User: The target is a DUF370 domain-containing protein from Chloroflexota: MDQLWLGYDGLTVRYADVAVILHYHPSLDARIIRAYGRVPTNVRTIVVTGEGVYLPSSWSIDHLRQRLRYWRGARA
The starting antibody Fv, with heavy (HC) and light (LC) chains each numbered sequentially, is: VH: EVQLVESGGGLVQPGGSLRLSCAASGFTSRFSARHWVRQAPGKGLEWVASILLYNGETYYADSVKGRFTISADTSKNTAYLQMNSLRAEDTAVYYCARADNYSGSGAALAYWGQGTLVTVSS VL: DIQMTQSPSSLSASVGDRVTITCRASQSIDNGLAWYQQKPGKAPKLLIYSASSLASGVPSRFSGSRSGTDFTLTISSLQPEDFATYYCQQWFEPKFTFGEGTKVEIK

In silico complex, binder last:
Amino acid sequence: MDQLWLGYDGLTVRYADVAVILHYHPSLDARIIRAYGRVPTNVRTIVVTGEGVYLPSSWSIDHLRQRLRYWRGARA
Amino acid sequence: EVQLVESGGGLVQPGGSLRLSCAASGFTSRFSARHWVRQAPGKGLEWVASILLYNGETYYADSVKGRFTISADTSKNTAYLQMNSLRAEDTAVYYCARADNYSGSGAALAYWGQGTLVTVSS
Amino acid sequence: DIQMTQSPSSLSASVGDRVTITCRASQSIDNGLAWYQQKPGKAPKLLIYSASSLASGVPSRFSGSRSGTDFTLTISSLQPEDFATYYCQQWFEPKFTFGEGTKVEIK
Repeated sequence: MDQLWLGYDGLTVRYADVAVILHYHPSLDARIIRAYGRVPTNVRTIVVTGEGVYLPSSWSIDHLRQRLRYWRGARA
Repeated sequence: EVQLVESGGGLVQPGGSLRLSCAASGFTSRFSARHWVRQAPGKGLEWVASILLYNGETYYADSVKGRFTISADTSKNTAYLQMNSLRAEDTAVYYCARADNYSGSGAALAYWGQGTLVTVSS
Repeated sequence: DIQMTQSPSSLSASVGDRVTITCRASQSIDNGLAWYQQKPGKAPKLLIYSASSLASGVPSRFSGSRSGTDFTLTISSLQPEDFATYYCQQWFEPKFTFGEGTKVEIK
């Protein structure tokens, strides 16, 4: 299974499980804490899974969108 | 305070096997990984292998894939590197290392052990 | 695979000099770049993470910067204790490759 590394040690998500990619906003902190246990430093992007889990990422949203586009194209 | 202690290094013949251990202390978050990095005498650093503790996913450098196996026993807070079919070019100091997810270093390796020497020689 | 090209391989400089060391990634790695210092017989020590963030306990004369896929470690005023070998490492994705190292010698 292809795993997307989110920029924090040991934190990945399967590309197939990514539903939405959002800019970080403090209004999402409670959801991040529920998924990850805290809001980590340098969070820039939130990856939302098909099951509604909000995972933090230190990567830019454009970078994550580019990685997802590449993966989806490679599957075609 | 996080401490990492490698053990299991030694002298071994080509084709032999050796198992390294990395005992860790201190707090470990649910989303953590363990990394092995090696350094041949007089040479630079080479990443060897990683394991994600959350889901057990493993990653290997091409130079060791198929010969080395990284594993972890989270109940003992210990990672392992099983090294099979050893070659002379595997001679190196082997470090275990991890990030500091609590202080925000991302995946950068904030904590390193002292290293354990593996010598592969006939 | 992401290759990290580090330069120079070695340099000599005087105490007080401004020193720069560069790493180039073979593809975009965002800010997923760390810098390490290693002295003979010791494990590496983390200096900079996320391209430009100073690790705890590291003197402020060390700084990191990024321009696209080019990353720079700068020592603003070289001190005698800064002679060491410096490595970059990408953390964007496995395989977490290192640069080849830069040996800094003080004259």

Expert: All structures and binding effects here are model predictions, not experimental findings.

User: Quick sanity check on HC F to K at position 31 with LC S to F at position 28: gain, loss, or wash?

Expert: A large predicted loss. Originally, HC F31 rests against target L11 and Y36, and LC S28 hydrogen-bonds to target H63. The mutant cannot be placed reliably. Lysine plausibly suits that hydrophobic patch poorly, but either swap could be responsible.

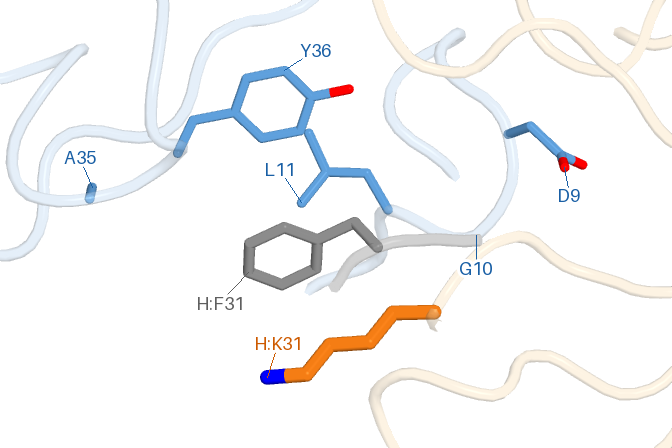
HC F to K at position 31, overlaid on the earlier pose near target L11 and Y36, with the old side chain gray, the new orange and target residues blue. These views use one predicted model apiece and draw its polar contacts as dashes; the discussion ignores those that don't recur across predictions.

User: Do HC N to L at position 101 and Y to R at position 102 leave affinity intact?

Expert: No, predicted affinity drops. HC 101 keeps its backbone hydrogen bond to target R38, which HC 102 still only grazes, so these contacts explain little. Elsewhere, HC A33 loses its backbone bond to target D9.

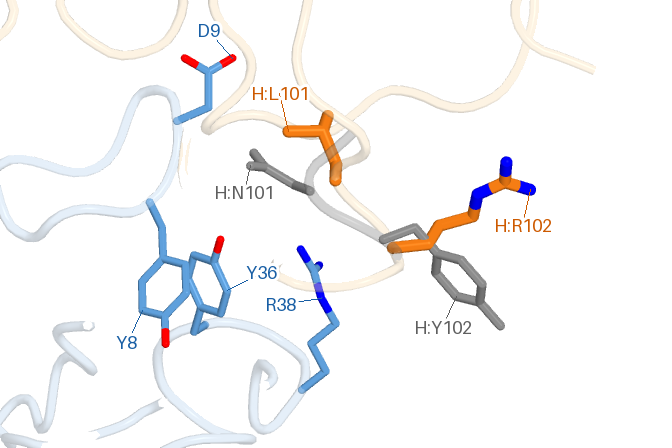
HC N to L at position 101 and Y to R at position 102, near target Y36 and R38.

User: What is your verdict on HC E to N at position 57 with N to L at position 101: help, hindrance, or neither?

Expert: A predicted hindrance. HC 57 loosens against target Q3, while HC 101 gives up its backbone bond to target R38 and merely brushes Y36. Both leucine mutants fare worse, suggesting that HC 101 prefers polar asparagine.

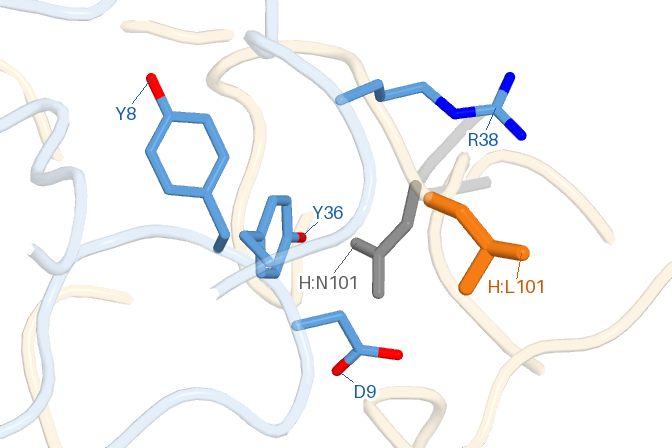
HC N to L at position 101, near target D9, Y36 and R38.

User: Would binding be better or worse after HC Y to K at position 59 and LC S to P at position 28?

Expert: Far worse, the prediction says. HC Y59 only skims target Q3 and T12, while LC S28 hydrogen-bonds to target H63. Proline removes a hydroxyl and constrains the loop, but without a trustworthy pose the cause stays uncertain.

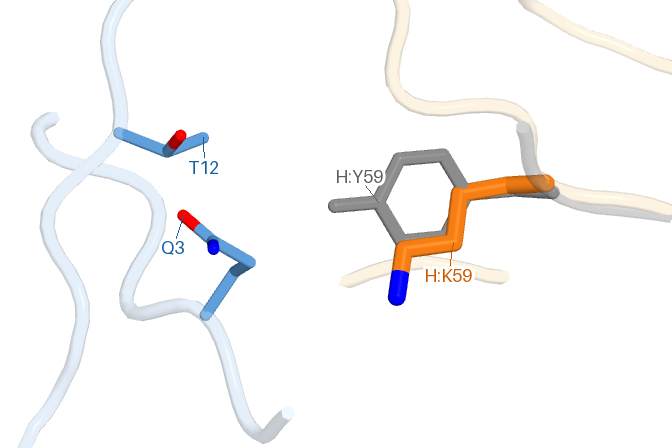
HC Y to K at position 59, overlaid on the earlier pose near target Q3 and T12.

User: Do HC N to K at position 101 and LC E to H at position 93 undermine what the running best does well?

Expert: Yes, they are predicted to undermine it badly. HC 101 loses its bond to target R38, LC 93 loses its salt bridge to target R67, and HC L52 and LC F96 come off target W5. Adding positive charge and removing negative charge probably both sit poorly near arginines.

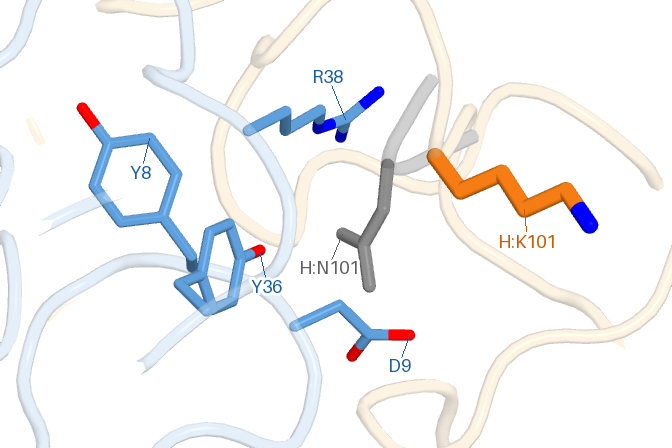
HC N to K at position 101, near target Y36 and R38.

User: Gain, loss, or wash for LC D to E at position 30 with N to I at position 31?

Expert: A predicted gain, making this the running best. LC E30 keeps the salt bridge to target R44, packing against W59 and the bond to the S60 backbone. It trades contact with target H63 for packing and further hydrogen bonding at S60, perhaps through its longer reach. LC 31 goes from glancing contacts to nothing steady.

Elsewhere, backbone bonds form from HC Y102, HC G106 and LC F92 to target R38, D9 and W5 respectively, while other contacts lapse, including LC S28 with target H63. Neither swap can take sole credit.

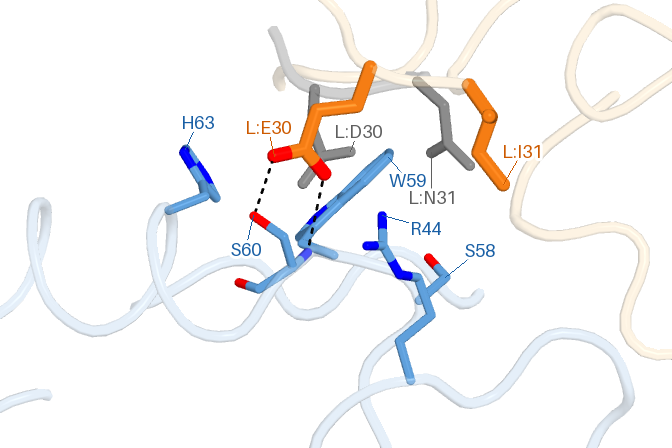
LC D to E at position 30 and N to I at position 31, near target R44, W59 and S60.

User: Does affinity stay intact with HC F to V at position 31 and LC E to Q at position 30?

Expert: No, computed affinity falls sharply, and no dependable pose emerges. Valine offers less surface for target L11 and Y36, and neutral glutamine cannot form the salt bridge to target R44. Either could matter.

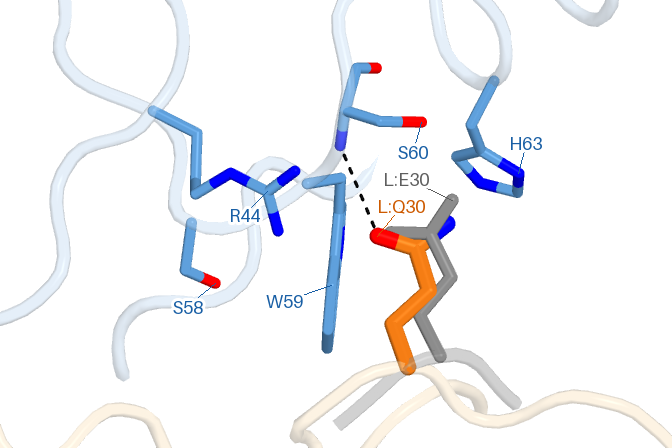
LC E to Q at position 30, near target R44 and S60.

User: Are HC S to F at position 29 and LC W to Y at position 91 a help, a hindrance, or neither?

Expert: A predicted help, and both carry forward. HC 29, previously without a stable contact, now lays a ring against target Y36. The smaller LC Y91 retains the backbone bond to target W5 and packing against W59, but leaves G7. LC E30 loses its salt bridge to target R44. Added aromatic packing may outweigh that, though neither swap is isolated.

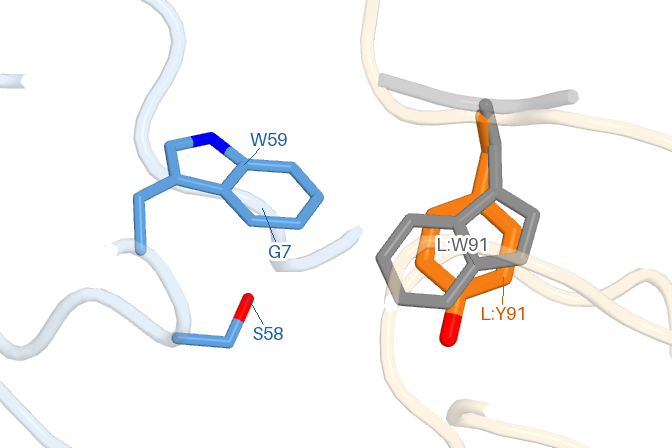
LC W to Y at position 91, near target G7 and W59.

User: Would the binder do better or worse after HC F to Y at position 31 and LC E to Y at position 30?

Expert: Much worse, as modelled, with no reliable placement. The added hydroxyl at HC 31 may disturb packing against target L11 and Y36, or a bulky ring may not fit where LC E30 bonds to target S60.

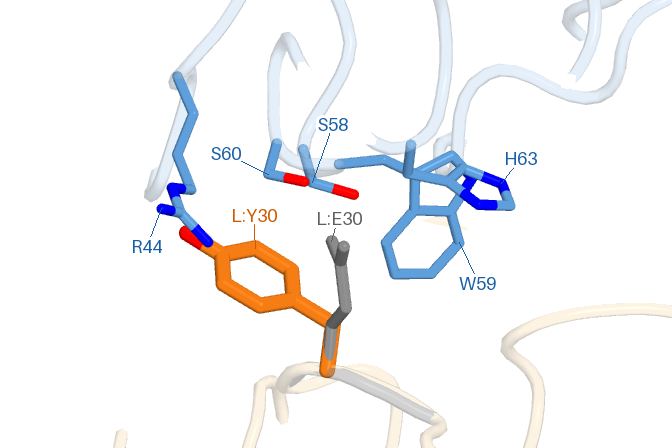
LC E to Y at position 30, overlaid on the earlier pose near target W59 and S60.

User: Do HC F to I at position 31 and LC F to S at position 92 undermine the running best?

Expert: Yes, severely, by prediction. HC I31 still contacts target L11 and Y36. LC S92 keeps target W59 but loses H63 and the backbone bond to W5, so the missing ring may matter. Despite new contacts elsewhere, HC A107 also leaves target W5, and LC E30 loses its bond to the target's S60 backbone.

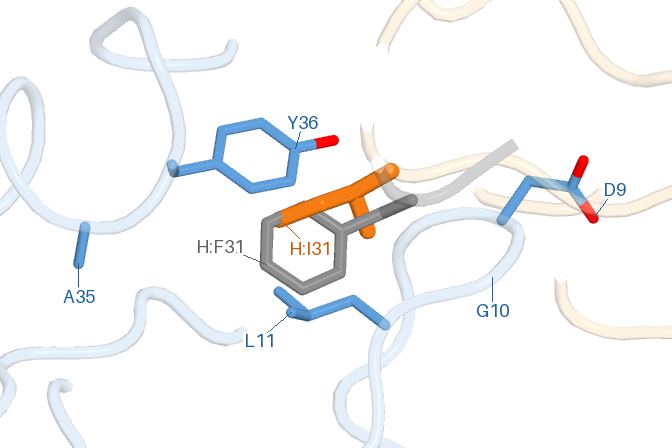
HC F to I at position 31, near target L11 and Y36.

User: Quick check on HC F to L at position 31 with Y to S at position 59: gain, loss, or wash?

Expert: A large computed loss, with the pose unresolved. HC Y59 only grazes target T12, so suspicion falls on removing the HC F31 ring from target L11 and Y36. Hydrophobicity alone may not suffice there.

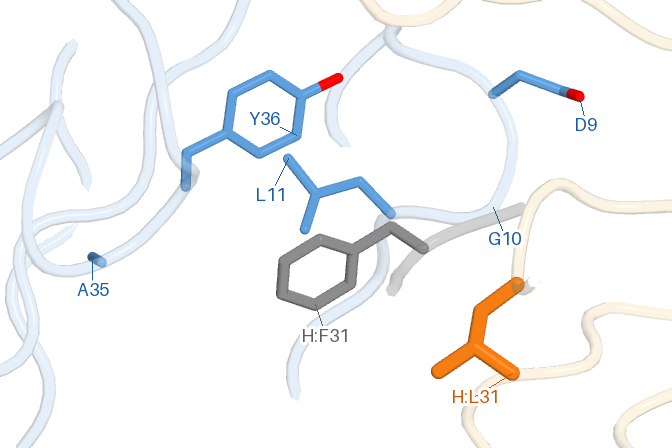
HC F to L at position 31, overlaid on the earlier pose near target L11 and Y36.

User: Do HC E to N at position 57 and A to G at position 99 leave affinity unchanged?

Expert: No, predicted affinity increases, and this becomes the running best. HC 57 still lies against target Q3, while HC 99 exchanges packing against target D9 for a backbone hydrogen bond. HC A107 gains a backbone bond to target G7 and packing against Y8, and HC L52 meets target T12. Removing a methyl may let the loop settle closer, although both swaps could contribute.

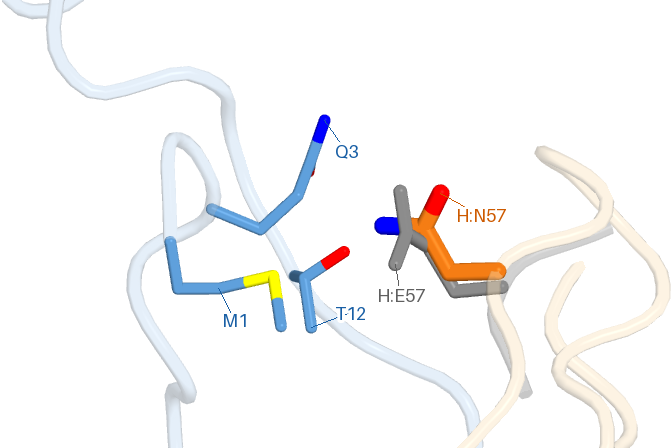
HC E to N at position 57, near target Q3 and T12.

User: Your verdict on HC N to F at position 101 with LC Y to R at position 91: help, hindrance, or neither?

Expert: A hindrance, as modelled. In the running best, HC N101 hydrogen-bonds to target Y36 and the D9 backbone. Phenylalanine instead lies along target Y36, G37 and R38, with a backbone bond to R38. LC R91 trades target W5 and W59 for a salt bridge to D9, and HC N55 loses its bond to target T12. The new contacts apparently fail to repay those lost.

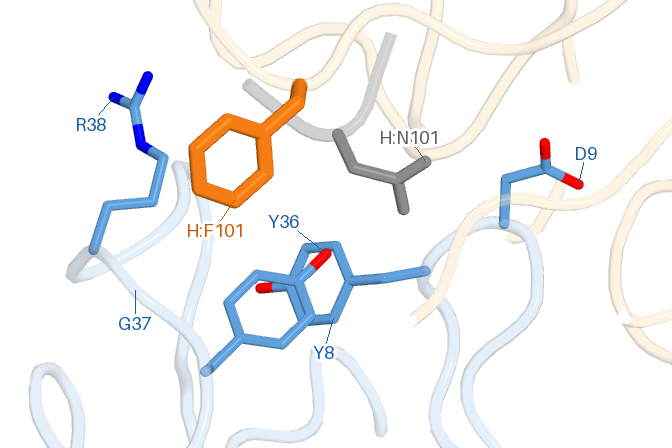
HC N to F at position 101, near target Y36, G37 and R38.

User: Better or worse after HC R to K at position 98 and G to D at position 106?

Expert: Worse, by prediction. HC 98 still just brushes target D9. HC D106 keeps the backbone bond to target D9, adding packing against Y8 and a hydrogen bond to T41, but LC Y49 loses its own bond to T41. Partly burying a charge may cost more than this exchange returns.

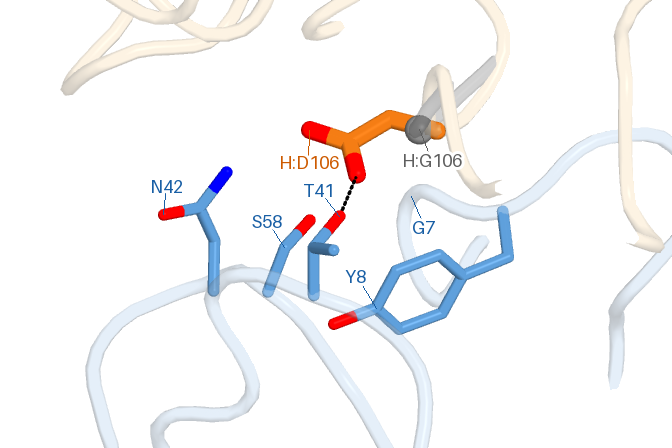
HC G to D at position 106, near target Y8 and T41.

User: Do HC G to K at position 99 and LC S to Y at position 53 undermine the running best?

Expert: Yes, expected binding weakens greatly, and no convincing pose remains. HC G99 bonds through its backbone to target D9, and LC S53 hydrogen-bonds to target N42. Larger side chains plausibly crowd these close contacts.

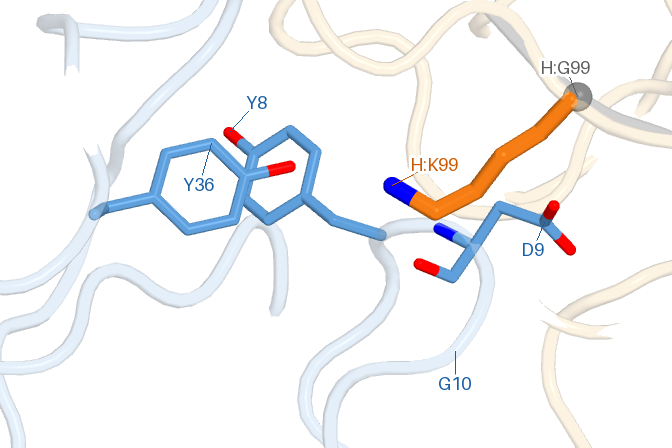
HC G to K at position 99, overlaid on the earlier pose near target D9.

User: Gain, loss, or wash for HC N to R at position 55 with Y to F at position 59?

Expert: A predicted wash, so neither swap is kept. HC 55 trades its hydrogen bond to target T12 for packing against the like-charged R14. HC 59 shifts from skimming target Q3 and T12 to resting on M1, while HC L52 leaves target T12. These effects may cancel.

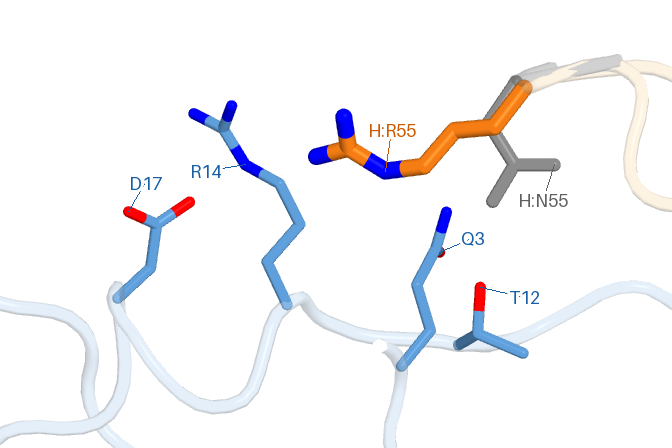
HC N to R at position 55, near target T12 and R14.

User: Which design is best overall?

Expert: It carries HC F29, N57 and G99 with LC E30, I31 and Y91, and is predicted to bind far better than the start, with a confidently modelled interface: VH: EVQLVESGGGLVQPGGSLRLSCAASGFTFRFSARHWVRQAPGKGLEWVASILLYNGNTYYADSVKGRFTISADTSKNTAYLQMNSLRAEDTAVYYCARGDNYSGSGAALAYWGQGTLVTVSS VL: DIQMTQSPSSLSASVGDRVTITCRASQSIEIGLAWYQQKPGKAPKLLIYSASSLASGVPSRFSGSRSGTDFTLTISSLQPEDFATYYCQQYFEPKFTFGEGTKVEIK

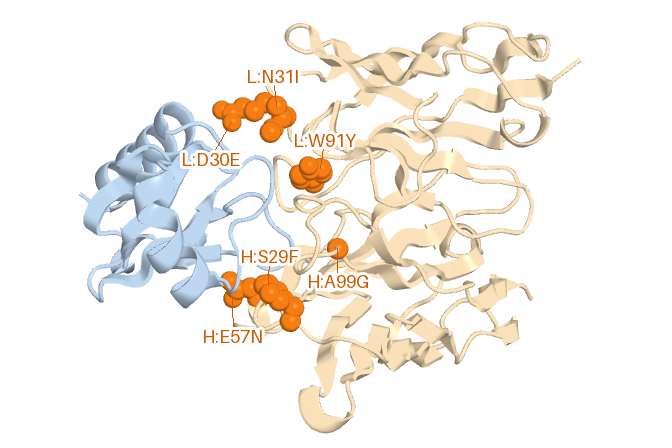
The final complex, with the target pale blue, the binder pale orange and side chains differing from the start as orange spheres.

User: What does this target want from a binder?

Expert: The predictions favor aromatic rings on two patches: HC F29 and F31 at target Y36, with F31 also covering target L11, and LC Y91 and F92 at target W59, their backbones bonding to target W5. Around target D9, they favor small HC G99, G106 and A107 alongside hydrogen-bonding HC H35 and N101. Acidic LC E30 suits target S60 and R44, with the salt bridge present again in the final model. Polar side chains complete the interface: HC N55 at target T12, LC Y49 at target T41, and LC S50 and S53 at target N42.

Because the swaps come in pairs, single-position preferences remain inferences. Still, the predictions argue against replacing HC F31 or N101, putting charged side chains at HC 99 or 106, stripping the ring from LC 92, or removing the acids at LC 30 and 93.